Side-chain replacements in a minibinder for Pediococcus mannose PTS EIIA

The target is the EIIA component of the mannose PTS from Pediococcus.

Target sequence: MIAYIVASHGEFSESILEASWELFGKQEKVVSVTLKPEEDPKDLLADYQTALKKFDENDQVIFLVDLFGGTPFNVAAQIVVKHSEQMALVAGLNLAMLGEAYVVRDQPLTDAVFRLEQSAKSAVRHLQVPDEVKGDD

Starting binder: SLAEIILAFLEILLESDDEELREIAEELIEEIEEADEEGDEEEVERIFDEGFEEFLNRQAEYERRHFQ

This is the structural model for those sequences.
Amino acid sequence: MIAYIVASHGEFSESILEASWELFGKQEKVVSVTLKPEEDPKDLLADYQTALKKFDENDQVIFLVDLFGGTPFNVAAQIVVKHSEQMALVAGLNLAMLGEAYVVRDQPLTDAVFRLEQSAKSAVRHLQVPDEVKGDD
Amino acid sequence: SLAEIILAFLEILLESDDEELREIAEELIEEIEEADEEGDEEEVERIFDEGFEEFLNRQAEYERRHFQ
């Protein structure tokens, strides 16, 4: 089963997780972790390790983080690179990614990651509004 | 291999906007490539574990200044 650590700078991870429960229902084996401005990477690493202890030993884990290359991403990468067959790391967290996370939990890890990326990217769209009168420009 | 995975990750760090962060990543890549060529996986892991901490601390400090 795929478990999730949802992590962010500040409280975004907590808030988006709460929003996901309102939309998709309560989900087990999903833990939020926050990085407060005054916390060091070692504090975050310890919080990730505490979150991992809440899962079963045979669970696969995907870290869902706010920013590619940010501190939540880089600290998670330290863990994931050493457990690459059991763990994955995806950045660009949004609500669509999290909603997809809840429906791919029985998929192979690589398939789940692909779907998470595609769902998140597909949700970022501009409402196309045509010019009031074509040819004005 | 562990070295291939770590190097793939470190190459991502070369995209950083900060020159010093890029320099830290470049040095780590070079050291890990040398250890990997010698087949010394313990040294690859040691270099990553010890050398990446500097990158993490500098990145976190940069974020703290710009998070406010």

All structures and effects here are computed, not measured, and real binding may differ.

1. A60V changes the binder's Ala60, which sits in helix 3 against target Pro41. This variant's predicted binding is stronger than that of the starting design, so it becomes the running best. Valine keeps the Pro41 contact, and binder Arg64 gains hydrogen bonds to the backbone of target Pro37 and Glu38. The larger nonpolar group probably fills the space beside the proline better.

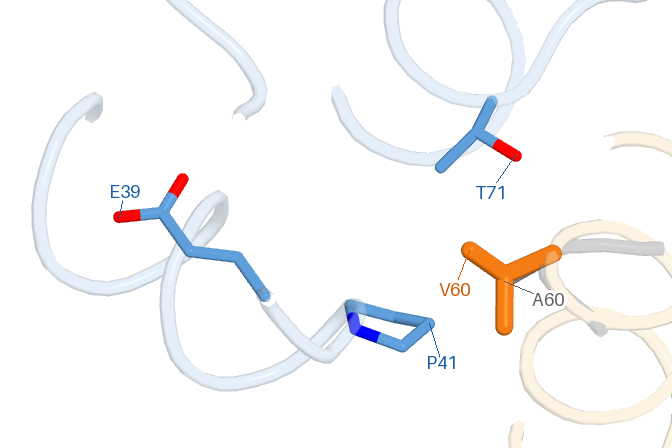
A60V near target Glu39, Pro41 and Thr71, with the old side chain gray, the new one orange and target residues blue. Only one of the repeated predictions is pictured each time, with dashes for its possible hydrogen bonds; some don't hold up in repeat predictions, and the text doesn't count them.

2. I12W+Q59S+E63N replaces Ile12 in helix 1, which rests on target Phe68, and Gln59 and Glu63 in helix 3. Both touch target Thr71, and Glu63 hydrogen-bonds to it and to target His9. Predicted engagement with the target fades sharply, and no reliable bound arrangement emerges. Asparagine may be too short for the bonds Glu63 makes, though the other replacements could also be responsible.

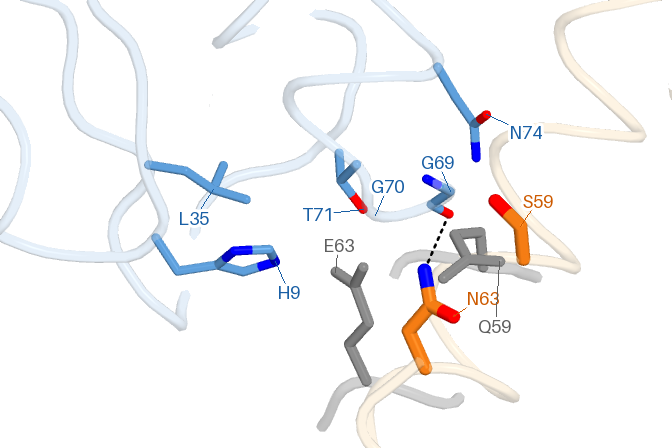
E63N and Q59S with target His9, Gly69, Gly70, Thr71 and Asn74.

3. In I5M+L13Y+V60I, the outgoing Ile5 and Leu13 of helix 1 contact target Val81 and graze target Asn74, respectively, while Val60 meets target Pro41. Following these replacements, the complex shows impaired predicted binding. Yet Met5 adds target Ser84, Tyr13 hydrogen-bonds to target Gly69 and Asn74, and Ile60 adds target Leu35 and Thr71. Binder Arg64 loses its bonds to target Glu38 and Asp40, which may offset those gains.

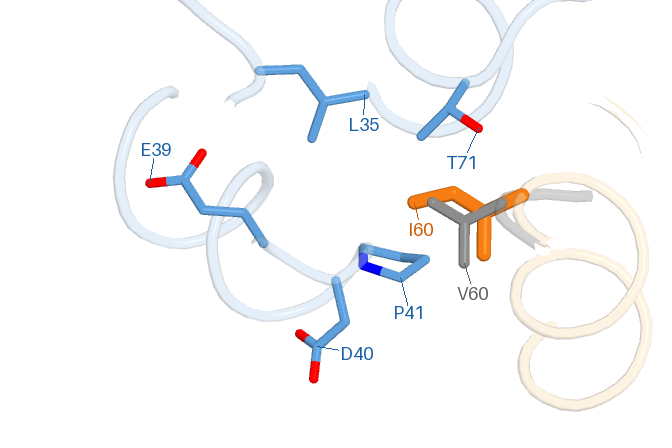
V60I with target Leu35, Asp40, Pro41 and Thr71.

4. D49N+L56V+E63N lies entirely in helix 3. Asp49 forms a salt bridge with target Lys82, Leu56 nestles against target Pro41, Asn74 and Val75, and Glu63 bonds to target His9 and Thr71. Compared with the running best, this binder shows a large loss of predicted affinity and cannot be placed with confidence. Two negative charges and some nonpolar bulk disappear together, and any of these could matter.

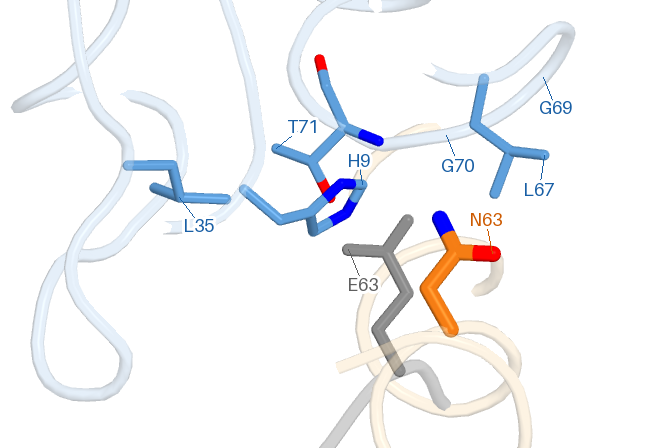
E63N with target His9, Leu35 and Thr71.

5. F9G removes a helix 1 ring that lies across target Phe73, Asn74, Ala77 and Val81. Predicted binding strength shrinks drastically, leaving no dependable model of the complex. Glycine probably leaves that surface uncovered and may also loosen the binder's helix.

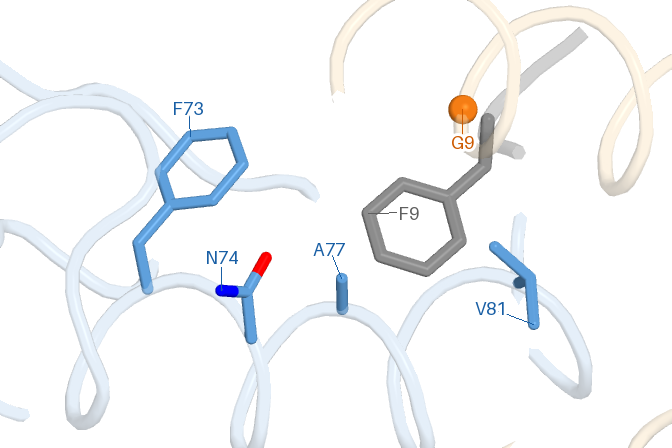
F9G with target Phe73, Asn74, Ala77 and Val81.

6. L2R alters Leu2, which only brushes target Val81 and Lys82. The variant's predicted binding is weaker than that of the running best. Arg2 settles against Lys82, and binder Glu45 loses its salt bridge to that lysine. Placing one positive charge beside another is the likely cost.

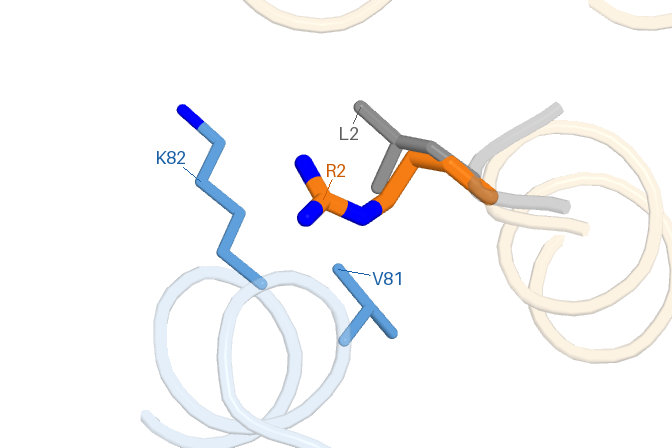
L2R with target Val81 and Lys82.

7. F52W+F55D+E63Q takes out Phe52, which leans on target Asn74 and Gln78, Phe55, which skims Asn74, and Glu63, the partner of target His9 and Thr71. Engagement is predicted to fall steeply, with no trustworthy binding position. Glutamine has glutamate's length, so the missing charge may matter, but the two aromatic replacements confound that reading.

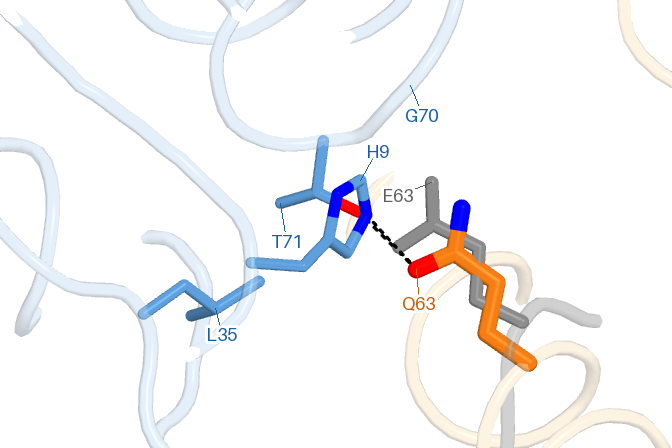
E63Q with target His9, Gly70 and Thr71.

8. F9Y+I12T+E50A changes Phe9 on the target's Phe73 to Val81 stretch, Ile12 on target Phe68, and Glu50, which has no lasting target contact. The complex shows improved predicted binding, making this the running best. Tyr9 keeps the ring's contacts and adds a hydrogen bond to target Asn74, Thr12 still meets Phe68, and Ala50 stays clear. The new hydroxyl on the ring is a plausible contributor, though it is not tested alone.

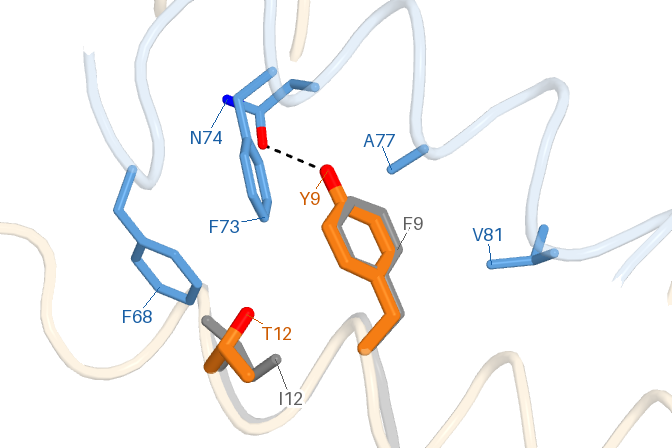
F9Y and I12T with target Phe68, Phe73, Asn74, Ala77 and Val81.

9. E26Q+F52M+V60I involves Glu26 in helix 2, away from the interface, Phe52 on target Asn74 and Gln78, and Val60 on target Pro41. This binder shows a predicted gain in affinity over the running best and takes its place. Gln26 makes no steady contact, Met52 keeps only Gln78, and Ile60 spans target Leu35, Pro41 and Thr71. Binder Gln59 gains a hydrogen bond to Asn74, perhaps using room the ring vacates. V60I also appears in the weaker variant 3, so its own contribution is uncertain.

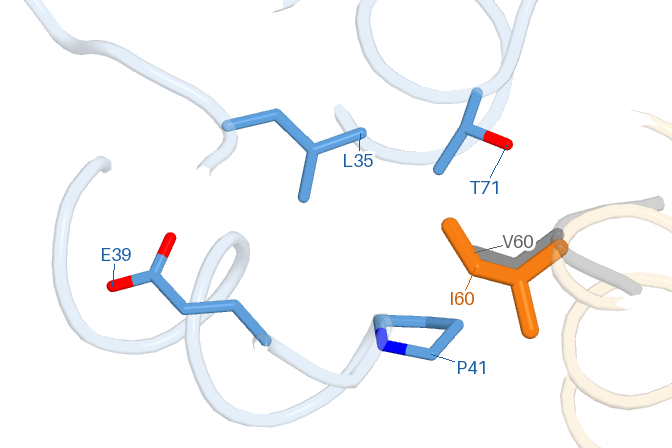
V60I with target Leu35, Glu39, Pro41 and Thr71.

10. I5T+Q59N+R65E replaces Ile5 on target Val81, Gln59, which hydrogen-bonds to target Asn74 and the Gly69 backbone, and Arg65, which has no steady partner. Predicted binding strength persists at about the same level, and the running best stays. Thr5 still touches Val81, the shorter Asn59 loses its hydrogen bonds, and binder Arg64 drops its salt bridge to target Asp40. These bonds seem dispensable here.

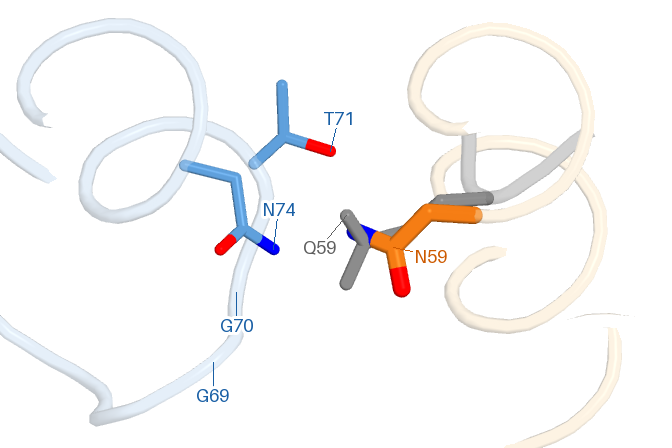
Q59N with target Gly69, Gly70, Thr71 and Asn74.

11. I6M+Q59N+R64I changes Ile6 on target Val81, Gln59 again, and Arg64, which bonds to the backbone of target Pro37 and Glu39 and pairs with target Asp40. Predicted binding is far weaker than that of the running best. Met6 extends to target Lys82, Asn59 sits loosely, and Ile64 lets go of the target. Since Q59N is tolerated in variant 10, suspicion falls on the other two, especially a nonpolar residue facing an acidic loop.

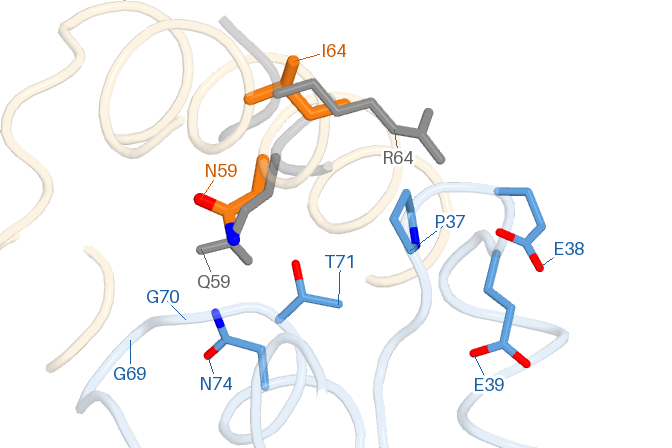
Q59N and R64I with target Pro37, Glu38, Glu39, Gly69 and Asn74.

12. F48V+D49Y+R64Y removes Phe48 from target Gln78, Val81 and Lys82, Asp49 from its pairing with Lys82, and Arg64 from the target's acidic loop. Predicted engagement collapses, and the binder finds no convincing position. Losing a broad ring and charges at both ends of the interface could explain this, but the blame cannot be divided.

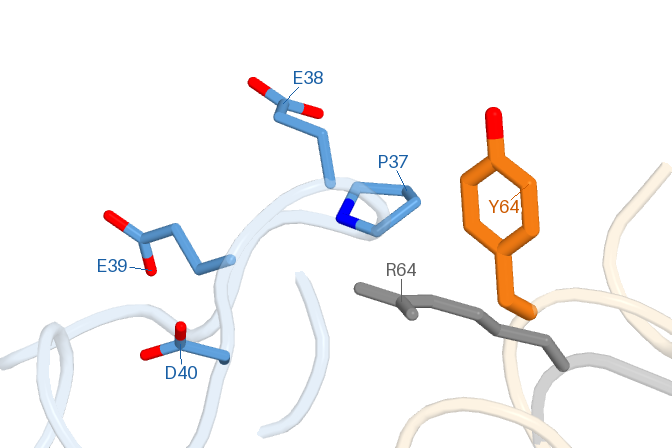
R64Y with target Pro37, Glu38, Glu39 and Asp40.

13. I5T+Q59N+H66N again changes Ile5 on target Val81 and Gln59 at target Gly69 and Asn74, along with His66, which has no stable contact. The complex shows essentially unchanged predicted binding, and the variant is not carried forward. The contacts shift as in variant 10, supporting the idea that these positions have some latitude.

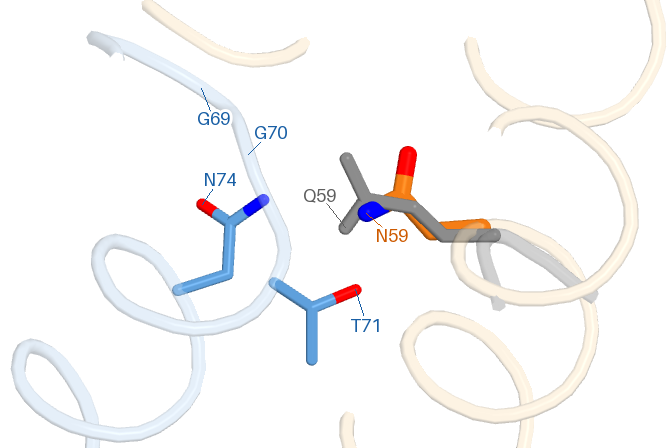
Q59N with target Gly69, Gly70, Thr71 and Asn74.

14. L2I+F55I+R64K replaces Leu2 and Phe55, which lightly touch target Val81 and Lys82 and target Asn74, respectively, plus Arg64 at the acidic loop. There is no real change in predicted affinity from the running best, which stays. Ile2 meets Lys82, binder Glu45 loses its salt bridge there, and Ile55 makes no steady contact. Lys64 merely grazes target Pro37, but its positive charge may still attract the loop from a distance.

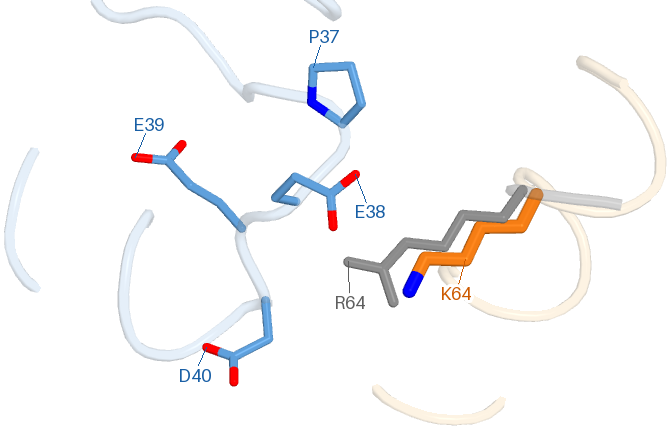
R64K with target Pro37, Glu38, Glu39 and Asp40.

15. L13M+I60Q+F67Y changes Leu13 and Phe67, in faint contact with target Asn74 and Leu67 respectively, and Ile60 on target Leu35, Pro41 and Thr71. Predicted binding strength shrinks. Met13 reaches target Gly69 and Tyr67 stays marginal. Gln60 trades nonpolar packing for hydrogen bonds to target Glu39 and Asp40, while binder Arg64 loses its bonds to both. That looks like a poor exchange, though it is not isolated.

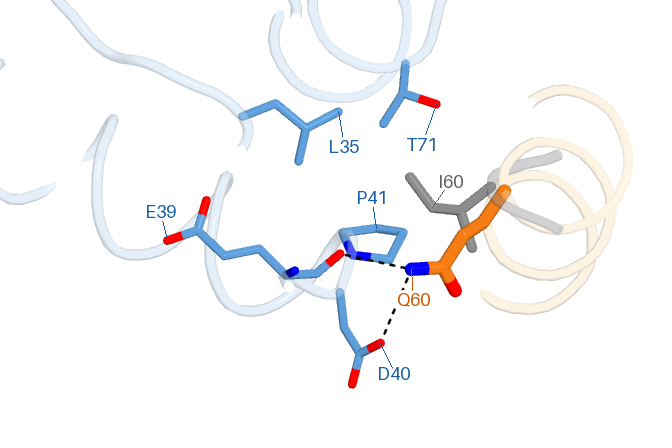
I60Q with target Leu35, Glu39, Asp40, Pro41 and Thr71.

16. E45D+L56I+E63R replaces Glu45, paired with target Lys82, Leu56 on target Pro41, Asn74, Val75 and Gln78, and Glu63 at target His9 and Thr71. Predicted binding is much weaker than that of the running best. Asp45 keeps the salt bridge, Ile56 loses Gln78, and Arg63 holds Thr71 but not His9. Binder Thr12 also leaves target Phe68. Both the charge reversal and the altered branching at position 56 are plausible causes.

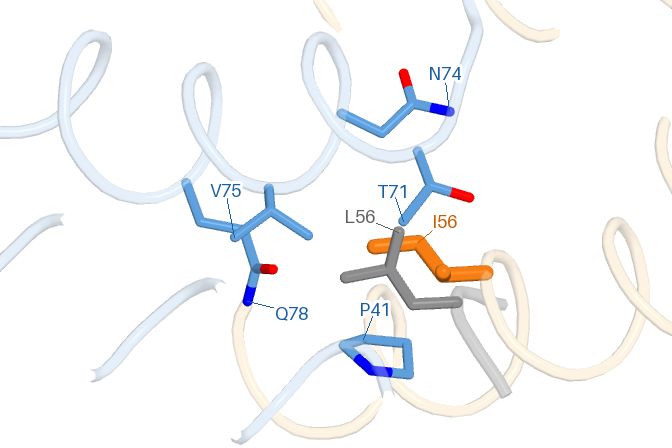
L56I with target Pro41, Asn74, Val75 and Gln78.

17. E45I+F55Y+F67L changes Glu45, the partner of target Lys82, and Phe55 and Phe67, which skim target Asn74 and Leu67. Predicted engagement remains steady, so the running best is kept. Ile45 and the binder's new Leu67 make no lasting contact, and Tyr55 remains peripheral. The Glu45 salt bridge appears optional, perhaps because binder Asp49 also pairs with Lys82.

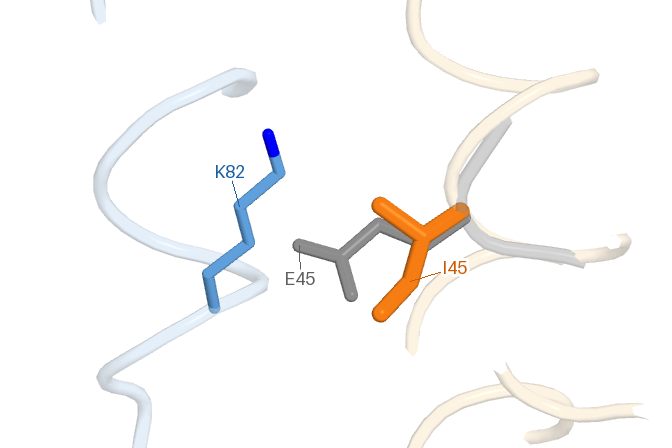
E45I with target Lys82.

18. L56F enlarges Leu56, seated among target Pro41, Asn74, Val75 and Gln78. Following this replacement, the complex shows severely impaired predicted binding. The ring touches the same residues, but binder Thr12 loses target Phe68 and binder Met52 loses Gln78, while binder Asp49 gains a hydrogen bond to Gln78. The site probably fits leucine closely, so a ring shifts the surrounding interface.

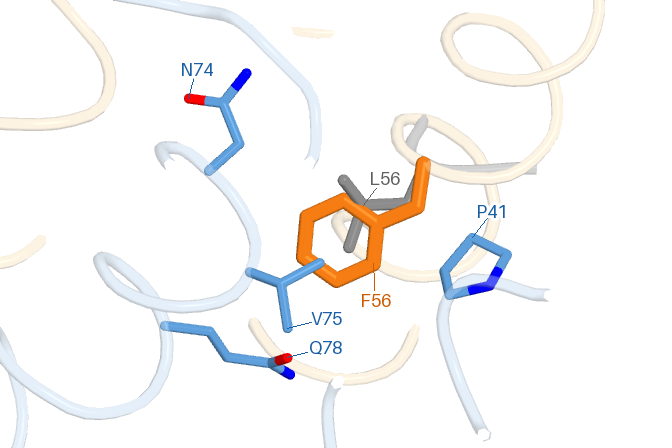
L56F with target Pro41, Asn74, Val75 and Gln78.

19. R64M replaces Arg64, which bonds to target Pro37, Glu39 and Asp40. Compared with the running best, the binder shows a loss of predicted affinity. Met64 only brushes Pro37. Lysine makes equally little contact in variant 14 without an overall penalty, which suggests that the positive charge matters more than any particular bond.

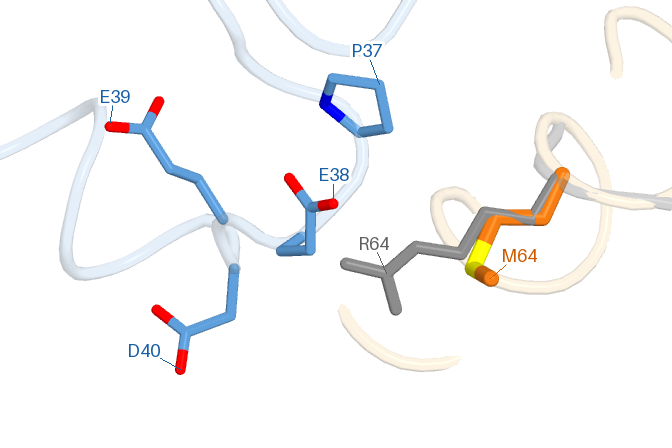
R64M with target Pro37, Glu38, Glu39 and Asp40.

Variant 9 is the overall best. It carries F9Y+I12T+E26Q+E50A+F52M+A60I relative to the start, with far stronger predicted binding and a confidently modelled interface.

Final binder: SLAEIILAYLETLLESDDEELREIAQELIEEIEEADEEGDEEEVERIFDAGMEEFLNRQIEYERRHFQ

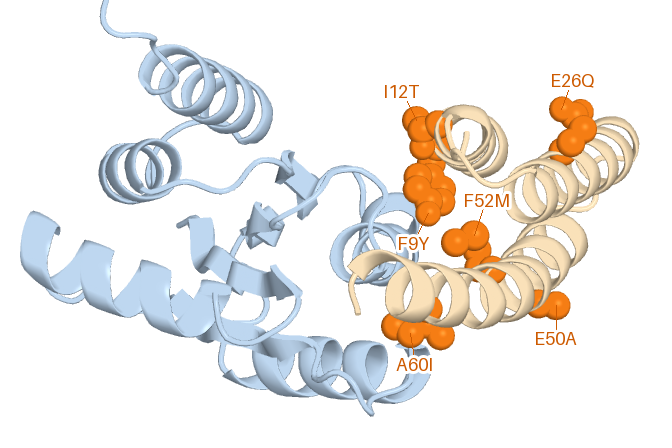
The whole final complex, with the target pale blue, the binder pale orange and side chains that differ from the start as orange spheres.

The predictions favor a binder that covers the target's Asn74 to Lys82 helix and the neighboring Pro41 patch with well-fitted, largely nonpolar side chains. Binder position 9 wants an aromatic ring, with tyrosine able to bond to target Asn74. Position 56 favors leucine, and position 60 valine or isoleucine. Phe48 and Met52 complete the packing around target Gln78, although neither is tested alone.

Among the binder's polar residues, the predictions favor a positive charge at position 64, facing target Glu38, Glu39 and Asp40, and glutamate at 63 for target His9 and Thr71. Every variant lacking Glu63 or Asp49, the partner of target Lys82, fares much worse, though always with other replacements present. Binder positions 5, 45, 55 and 59 look more forgiving.

The things to avoid are glycine at binder position 9, a bulky ring at 56, an uncharged residue at 64, a positive charge beside target Lys82 and, more tentatively, a polar side chain at 60.